Client: The target is a STAS/SEC14 domain-containing protein: MSTDDFHICSTSDVLLLTFDEDWALDGYKNRFGESLLEHAKEFNDKKWAVIDDISNWPIKIPEEMEMCNELATRCVEKGFRHCAVCGQEYAISKWMMNKVIPNKVEIAYFDSLSEAKNWLSSLGYNTNFQ

The starting nanobody, numbered sequentially, is: QVQLAETGGGLVQPGGARTLSCAASESISSFNALGWYRQAPGKPRELVAEIRRSGRIAYGDSLKGRFTISRDNAANTVNLQMNNLAPEDTALYYCNAVRFEDDDMKFYWGQGTQVTVSS

This is the structural model for those sequences.
Amino acid sequence: MSTDDFHICSTSDVLLLTFDEDWALDGYKNRFGESLLEHAKEFNDKKWAVIDDISNWPIKIPEEMEMCNELATRCVEKGFRHCAVCGQEYAISKWMMNKVIPNKVEIAYFDSLSEAKNWLSSLGYNTNFQ
Amino acid sequence: QVQLAETGGGLVQPGGARTLSCAASESISSFNALGWYRQAPGKPRELVAEIRRSGRIAYGDSLKGRFTISRDNAANTVNLQMNNLAPEDTALYYCNAVRFEDDDMKFYWGQGTQVTVSS
Repeated sequence: MSTDDFHICSTSDVLLLTFDEDWALDGYKNRFGESLLEHAKEFNDKKWAVIDDISNWPIKIPEEMEMCNELATRCVEKGFRHCAVCGQEYAISKWMMNKVIPNKVEIAYFDSLSEAKNWLSSLGYNTNFQ
Repeated sequence: QVQLAETGGGLVQPGGARTLSCAASESISSFNALGWYRQAPGKPRELVAEIRRSGRIAYGDSLKGRFTISRDNAANTVNLQMNNLAPEDTALYYCNAVRFEDDDMKFYWGQGTQVTVSS
């Protein structure tokens, strides 16, 4: 049984990130960041993408956005290139993710997981999770 | 000029309870989110609880069940009920309001109210 309040599912080149309602970024230990980077190692520095379901994200304060940006920057060094975002109001999502995600990563916003998967599949990514 | 004023801090015994209140100078319905953060000395500020305009609630790590955030639109306050307090909960507690204005997210903060749980 998982005791984590976040979940990472993977394909050969995509990570699907989902978060429980009680998830918050841990200021002392970054269990999410460590887990994300461990999954990213399996891509062997090849190009990979994220589907980021932020429906349960709190609105992040500047300190928290900087922590997320540092993590995303490390992911870019490991081949992170595309981010499909869903789950929240577009204006808020765009504001947050523009602060978090480095310019080298292409971001797109969707109303649903299905639409996010379709976009990444159209770019050649494997969106068949299991 | 958005102003947020916290009340309800003070000294409390381990296992005790306390309710913090935050009064806003503008209607709380005008904010995209309202919440509570806390900061202990030498530690980063961390989320305690957030309530969205939609009513969606988020809690800090391991605080759900002990802490409860709520809005009172009639009193124009956002409140934090804290139960089963432990010395680890000792911190300066800040009220926070967030509003999307002029293509930017504006963050408003109270001065903070100290909660001290005796060891």

Consultant: Every structure and outcome here is a computed prediction, with no laboratory measurement behind it.

Client: Could I57L+Y59K give the binder a tighter hold?

Consultant: Yes, a tighter predicted hold, so both substitutions carry forward. In CDR2, position 57 stops grazing target Glu21, while 59 still only skims Asp22 and its neighbours. The contacts don't explain the gain.

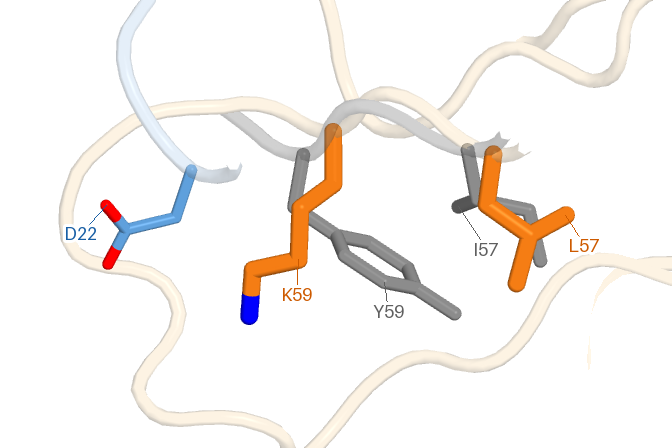
I57L+Y59K near target Asp22, with old side chains gray, new ones orange and target residues blue. These views use one predicted model apiece and draw its polar contacts as dashes; the description keeps to bonds found in a majority of the models.

Client: Verdict on E50I+R56N?

Consultant: Detrimental, as modelled. Binder Glu50 lies against target Pro58 and hydrogen-bonds to the Ile59 backbone; isoleucine cannot make that bond and meets Ile61 in a different pose. Binder position 56 trades bonds to target Ser55 and Asn56 for one to Trp23.

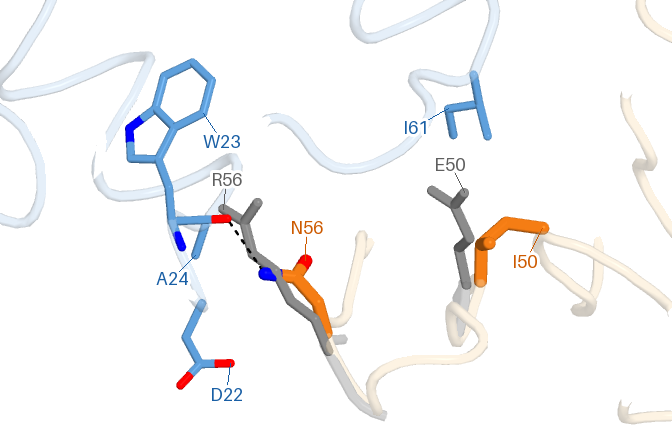
E50I+R56N near target Trp23 and Ile61, with the old binder overlaid on the new pose.

Client: Characterise the outcome of R52F+A58N.

Consultant: Impaired predicted binding. Binder Phe52 still touches target Ile59 but lacks arginine's hydrogen bonds to Gln88 and the Trp57 backbone. New bonds from binder Asn58 to the target backbone at Glu21 and Asn56 apparently cannot compensate.

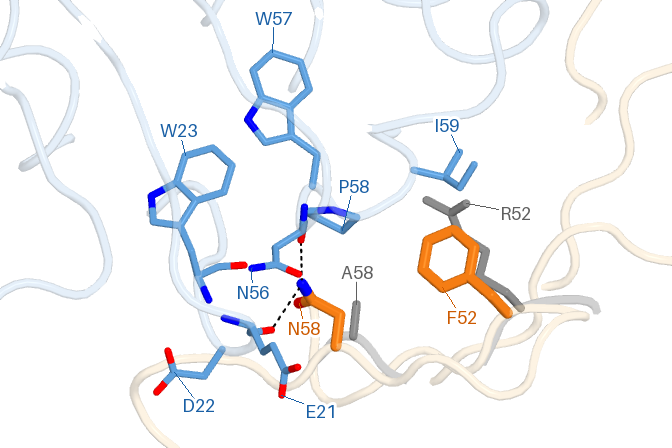
R52F+A58N beside target Glu21, Asn56, Trp57 and Ile59.

Client: Say we put D104I+M105W into CDR3. Gain, loss or no real change?

Consultant: A large predicted loss. Binder Asp104 hydrogen-bonds to target Trp95, and Met105 rests against it. The variant has no reliable placement, so blaming lost polarity or added bulk is conjecture.

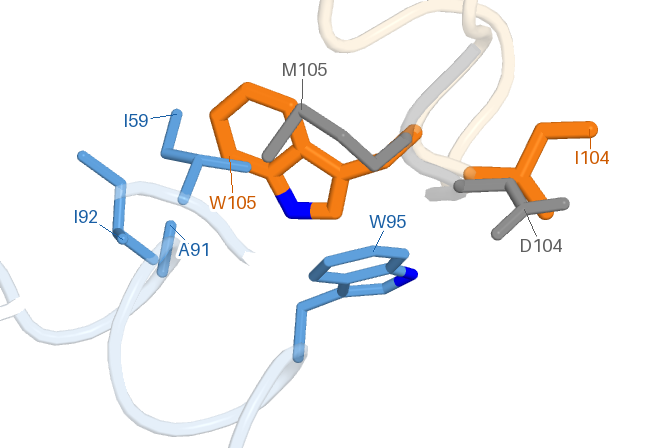
D104I+M105W with target Ile92 and Trp95.

Client: Is D104E+M105L worse than the incumbent?

Consultant: No, it's predicted to be better, and both substitutions stay. Binder Leu105 keeps methionine's contact with target Trp95, while Glu104 only brushes that ring, losing the hydrogen bond. Retaining an acid and a medium-sized hydrophobe may suit this patch, though the contacts show no clear advantage.

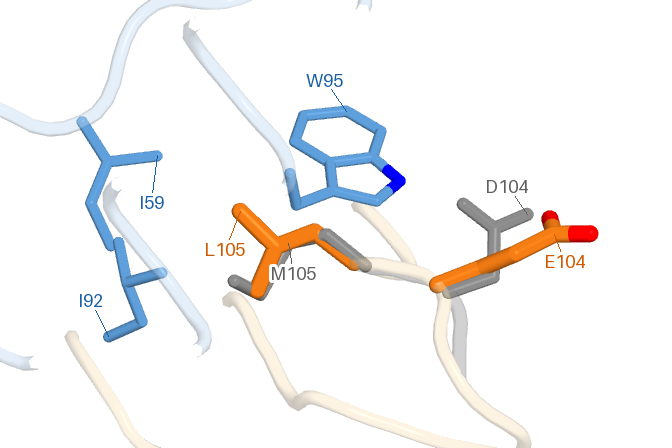
D104E+M105L with target Ile59, Ile92 and Trp95.

Client: Could R52Y+F100E tighten the hold?

Consultant: No, a much looser hold is predicted, with no dependable pose. The binder gives up Arg52, which bonds to target Trp57 and Gln88, and puts a charge where Phe100 covers target Ala91 and Trp95. Either could be costly.

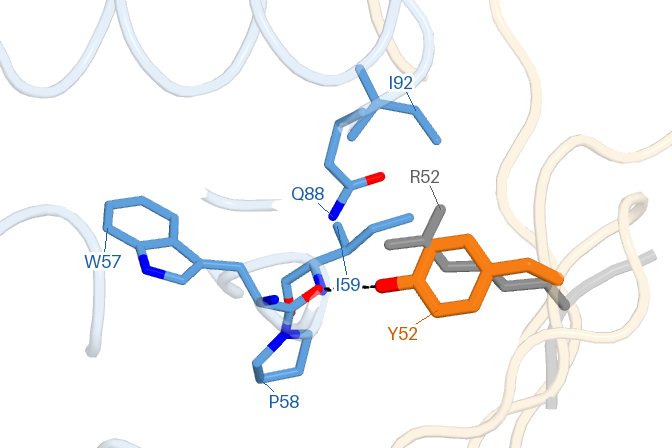
R52Y with target Trp57, Ile59 and Gln88.

Client: Verdict on A58E?

Consultant: Detrimental, by prediction. Like alanine, binder Glu58 sits against target Pro58, and CDR3 even gains contact with target Ile92. Perhaps a carboxylate is unwelcome beside the nonpolar proline and nearby target Glu21.

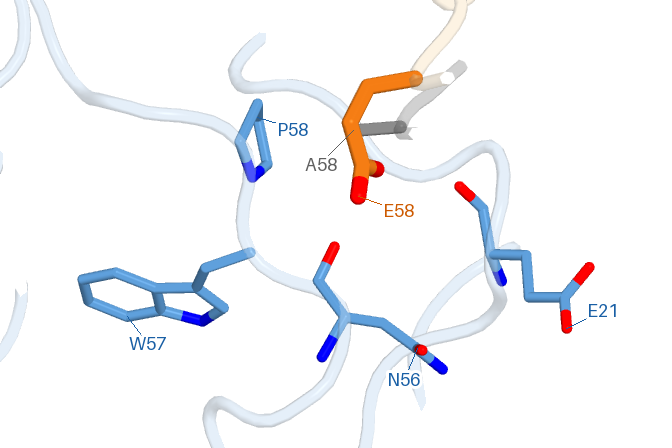
A58E beside target Glu21 and Pro58.

Client: How would you characterise K59Y+F107Y?

Consultant: Impaired binding is expected. Binder position 59 stays peripheral. In CDR3, Phe107 spans target Ile59 through Pro62 and Trp95; tyrosine adds a bond to the Lys60 backbone but leaves Ile59 and Trp95. Satisfying the hydroxyl may cost useful packing.

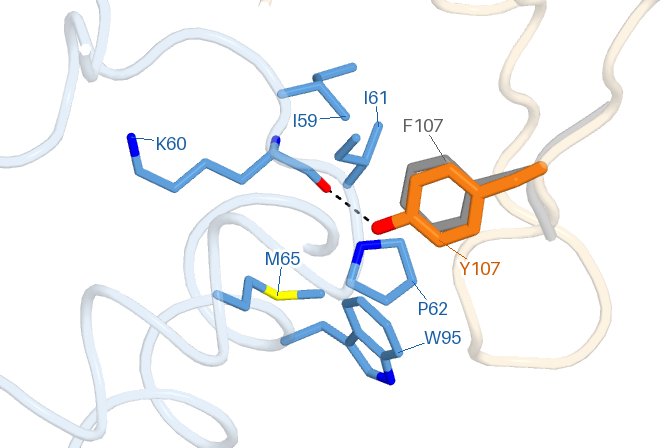
F107Y with target Ile59, Lys60, Pro62 and Trp95.

Client: Suppose we introduce E50T+L105F. Gain, loss or neither?

Consultant: A large computed loss. Binder Phe105 reaches target Ile59 and Ile92 as well as Trp95, but the shorter Thr50 loses the Ile59 backbone bond and scarcely reaches Pro58. Binder Leu47 and Arg52 also lose packing, suggesting that the grip on this loop slips.

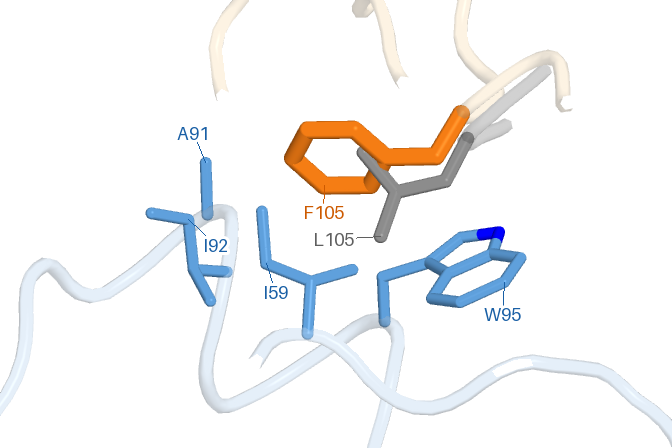
L105F among target Ile59, Ile92 and Trp95.

Client: Is E50M+E104V worse than the incumbent?

Consultant: Yes, far worse in the prediction. Binder Val104 settles against target Trp95, but the pose changes, and Met50 exchanges target Pro58 and the Ile59 bond for Ile61. This echoes the E50I step, hinting that glutamate helps set the binder's orientation.

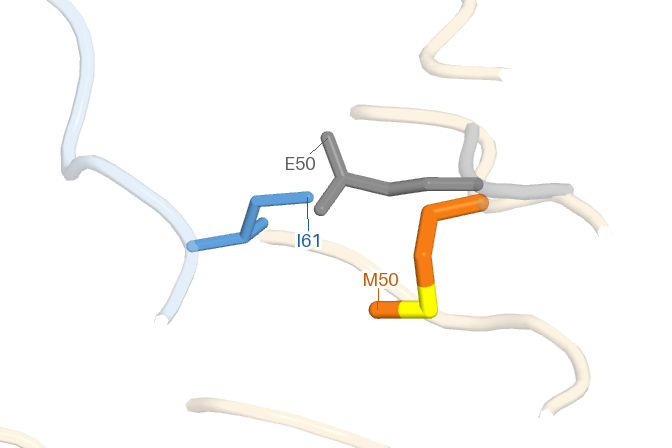
E50M near target Ile61, with the old binder overlaid on the new pose.

Client: Could E50D+F107L give a tighter hold?

Consultant: No, the modelled hold is far looser, and the pose is too uncertain to read. Binder Asp50 keeps the charge but may fall short of the target's Ile59 backbone, while Leu107 offers less surface than phenylalanine.

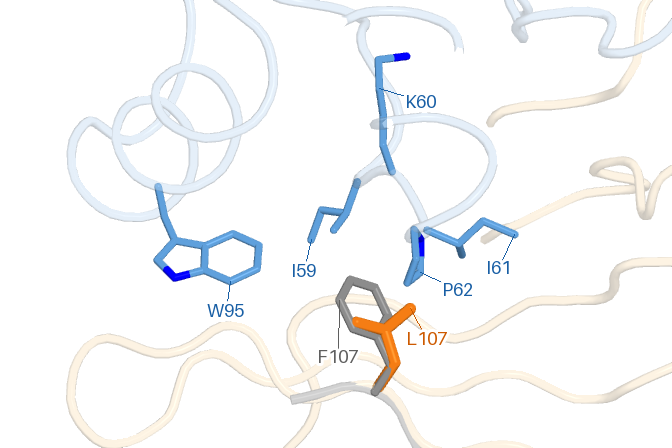
F107L with target Ile59, Ile61 and Trp95.

Client: Verdict on F100Y+D103Y?

Consultant: Neutral, as predicted, so the incumbent stays. Binder Tyr100 keeps target Ala91 but loses Trp95, which position 103 only grazes before and after. Binder Glu104 now leans on that tryptophan, possibly compensating.

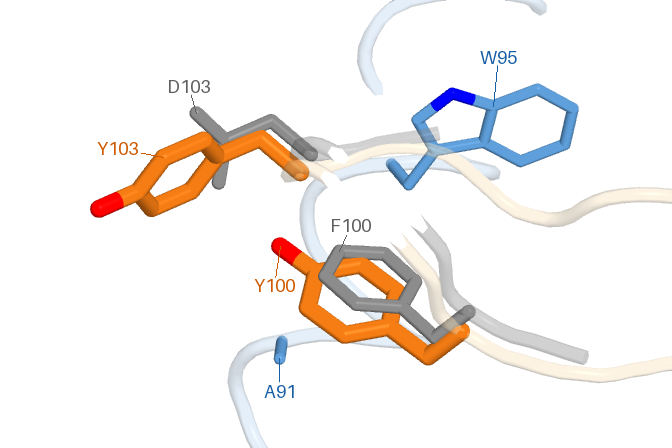
F100Y+D103Y beside target Ala91 and Trp95.

Client: Characterise the outcome of A33P+E104I.

Consultant: Severely impaired predicted binding. In CDR1, Pro33 presses on target Ile59, which alanine hardly reaches, while binder Arg52 and Val98 lose it, so proline may displace them. Position 104 stays marginal at target Trp95 but loses its charge, which could also matter.

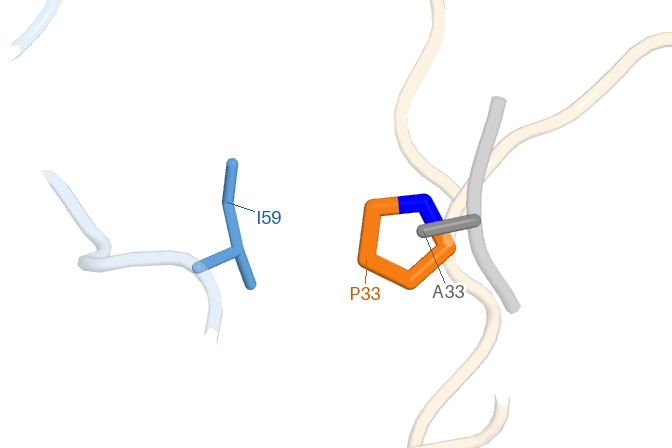
A33P beside target Ile59.

Client: Say we engineer in N32I+F107L. Gain, loss or no real change?

Consultant: A predicted loss. Binder Ile32 turns a glancing contact with target Ile92 into packing, but Leu107 retains only target Ile61 from phenylalanine's broad footprint. The missing ring is the likelier cause.

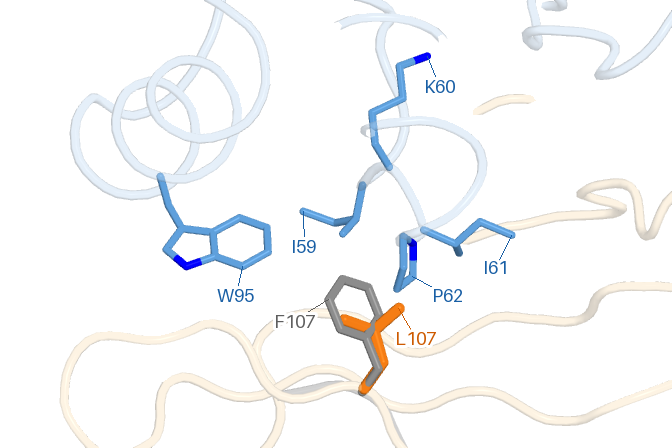
F107L alongside target Ile59 through Pro62 and Trp95.

Client: Is V98I+F107L worse than the incumbent?

Consultant: Yes, much worse, as computed. Binder Ile98 touches target Ile59 as valine does, while Leu107 keeps target Ile61 and Pro62 but loses Ile59, Lys60 and Trp95. Every step containing F107L falls behind, though none isolates it.

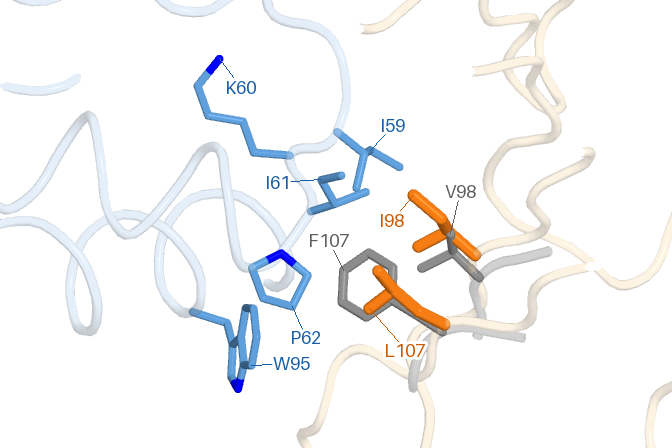
V98I+F107L with target Ile59, Ile61 and Pro62.

Client: Could K59F+L105R strengthen the hold?

Consultant: No, a far weaker hold is expected, with no trustworthy placement. Binder Lys59 only skims target Asp22 and Ala24, whereas Leu105 lies against Trp95. A long, charged side chain in that largely nonpolar patch is the more plausible problem.

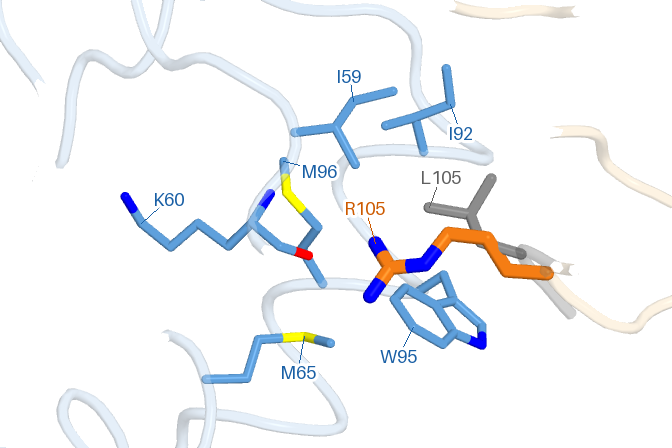
L105R near target Ile59, Ile92 and Trp95, with the variant overlaid on the earlier design's pose.

Client: Verdict on A58F?

Consultant: Beneficial in the prediction, and it is kept. Alanine reaches only target Pro58; binder Phe58 also covers target Asn56 and Trp57. Elsewhere, binder Arg56 and Glu104 gain hydrogen bonds to target Asn56 and Trp95, respectively. This substitution earns the credit alone, probably because a broad, uncharged ring suits the loop better than alanine or glutamate.

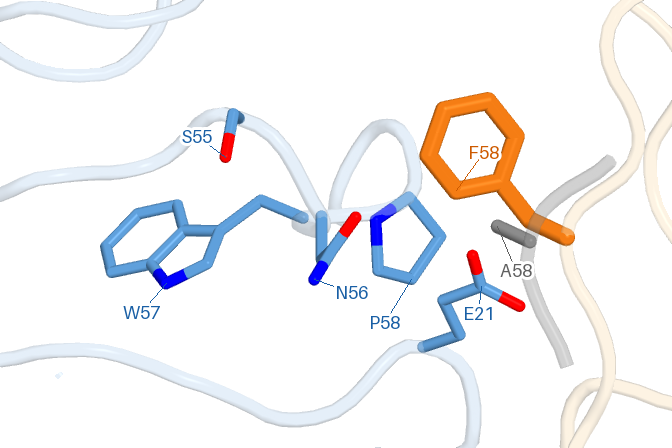
A58F beside target Asn56, Trp57 and Pro58.

Client: Which design is best overall?

Consultant: The one carrying I57L+A58F+Y59K+D104E+M105L, predicted to bind far better than the start, with a confidently modelled interface: QVQLAETGGGLVQPGGARTLSCAASESISSFNALGWYRQAPGKPRELVAEIRRSGRLFKGDSLKGRFTISRDNAANTVNLQMNNLAPEDTALYYCNAVRFEDDELKFYWGQGTQVTVSS

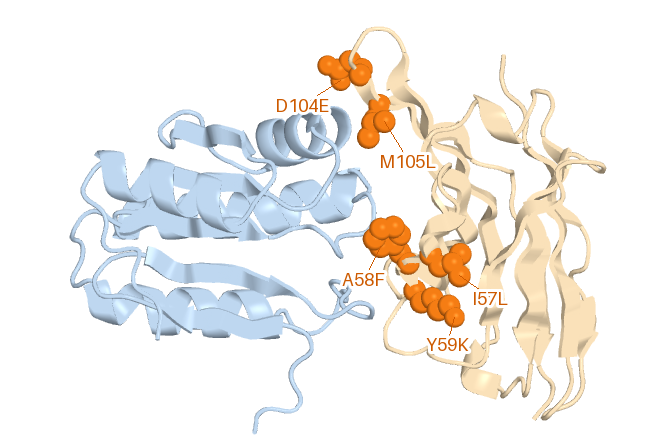
The final complex, with the target pale blue, the binder pale orange and side chains that differ from the start as orange spheres.

Client: What does this target want from a binder?

Consultant: The predictions favor gripping two target surfaces: the stretch from Ser55 to Pro62, and the helix bearing Ala91, Ile92 and Trp95.

On the first, they favor long polar side chains that reach the target's backbone, namely binder Glu50, Arg52 and Arg56. Binder Phe58 and Phe107 supply broad aromatic packing, supported by Val98 and framework residues Tyr37, Leu47 and Trp109. On the helix, they favor an aromatic ring at binder position 100, a medium-sized hydrophobe at 105 and an acid at 104, which in the final model forms a salt bridge with target Lys99.

They disfavor shortening binder Glu50 or making it nonpolar, aromatics at 52, an acid at 58, and leucine or tyrosine at 107. Proline at 33, charge at 100, hydrophobes at 104, and bulk or charge at 105 also look risky. Apart from position 58, these warnings come from paired substitutions, so individual blame remains an inference.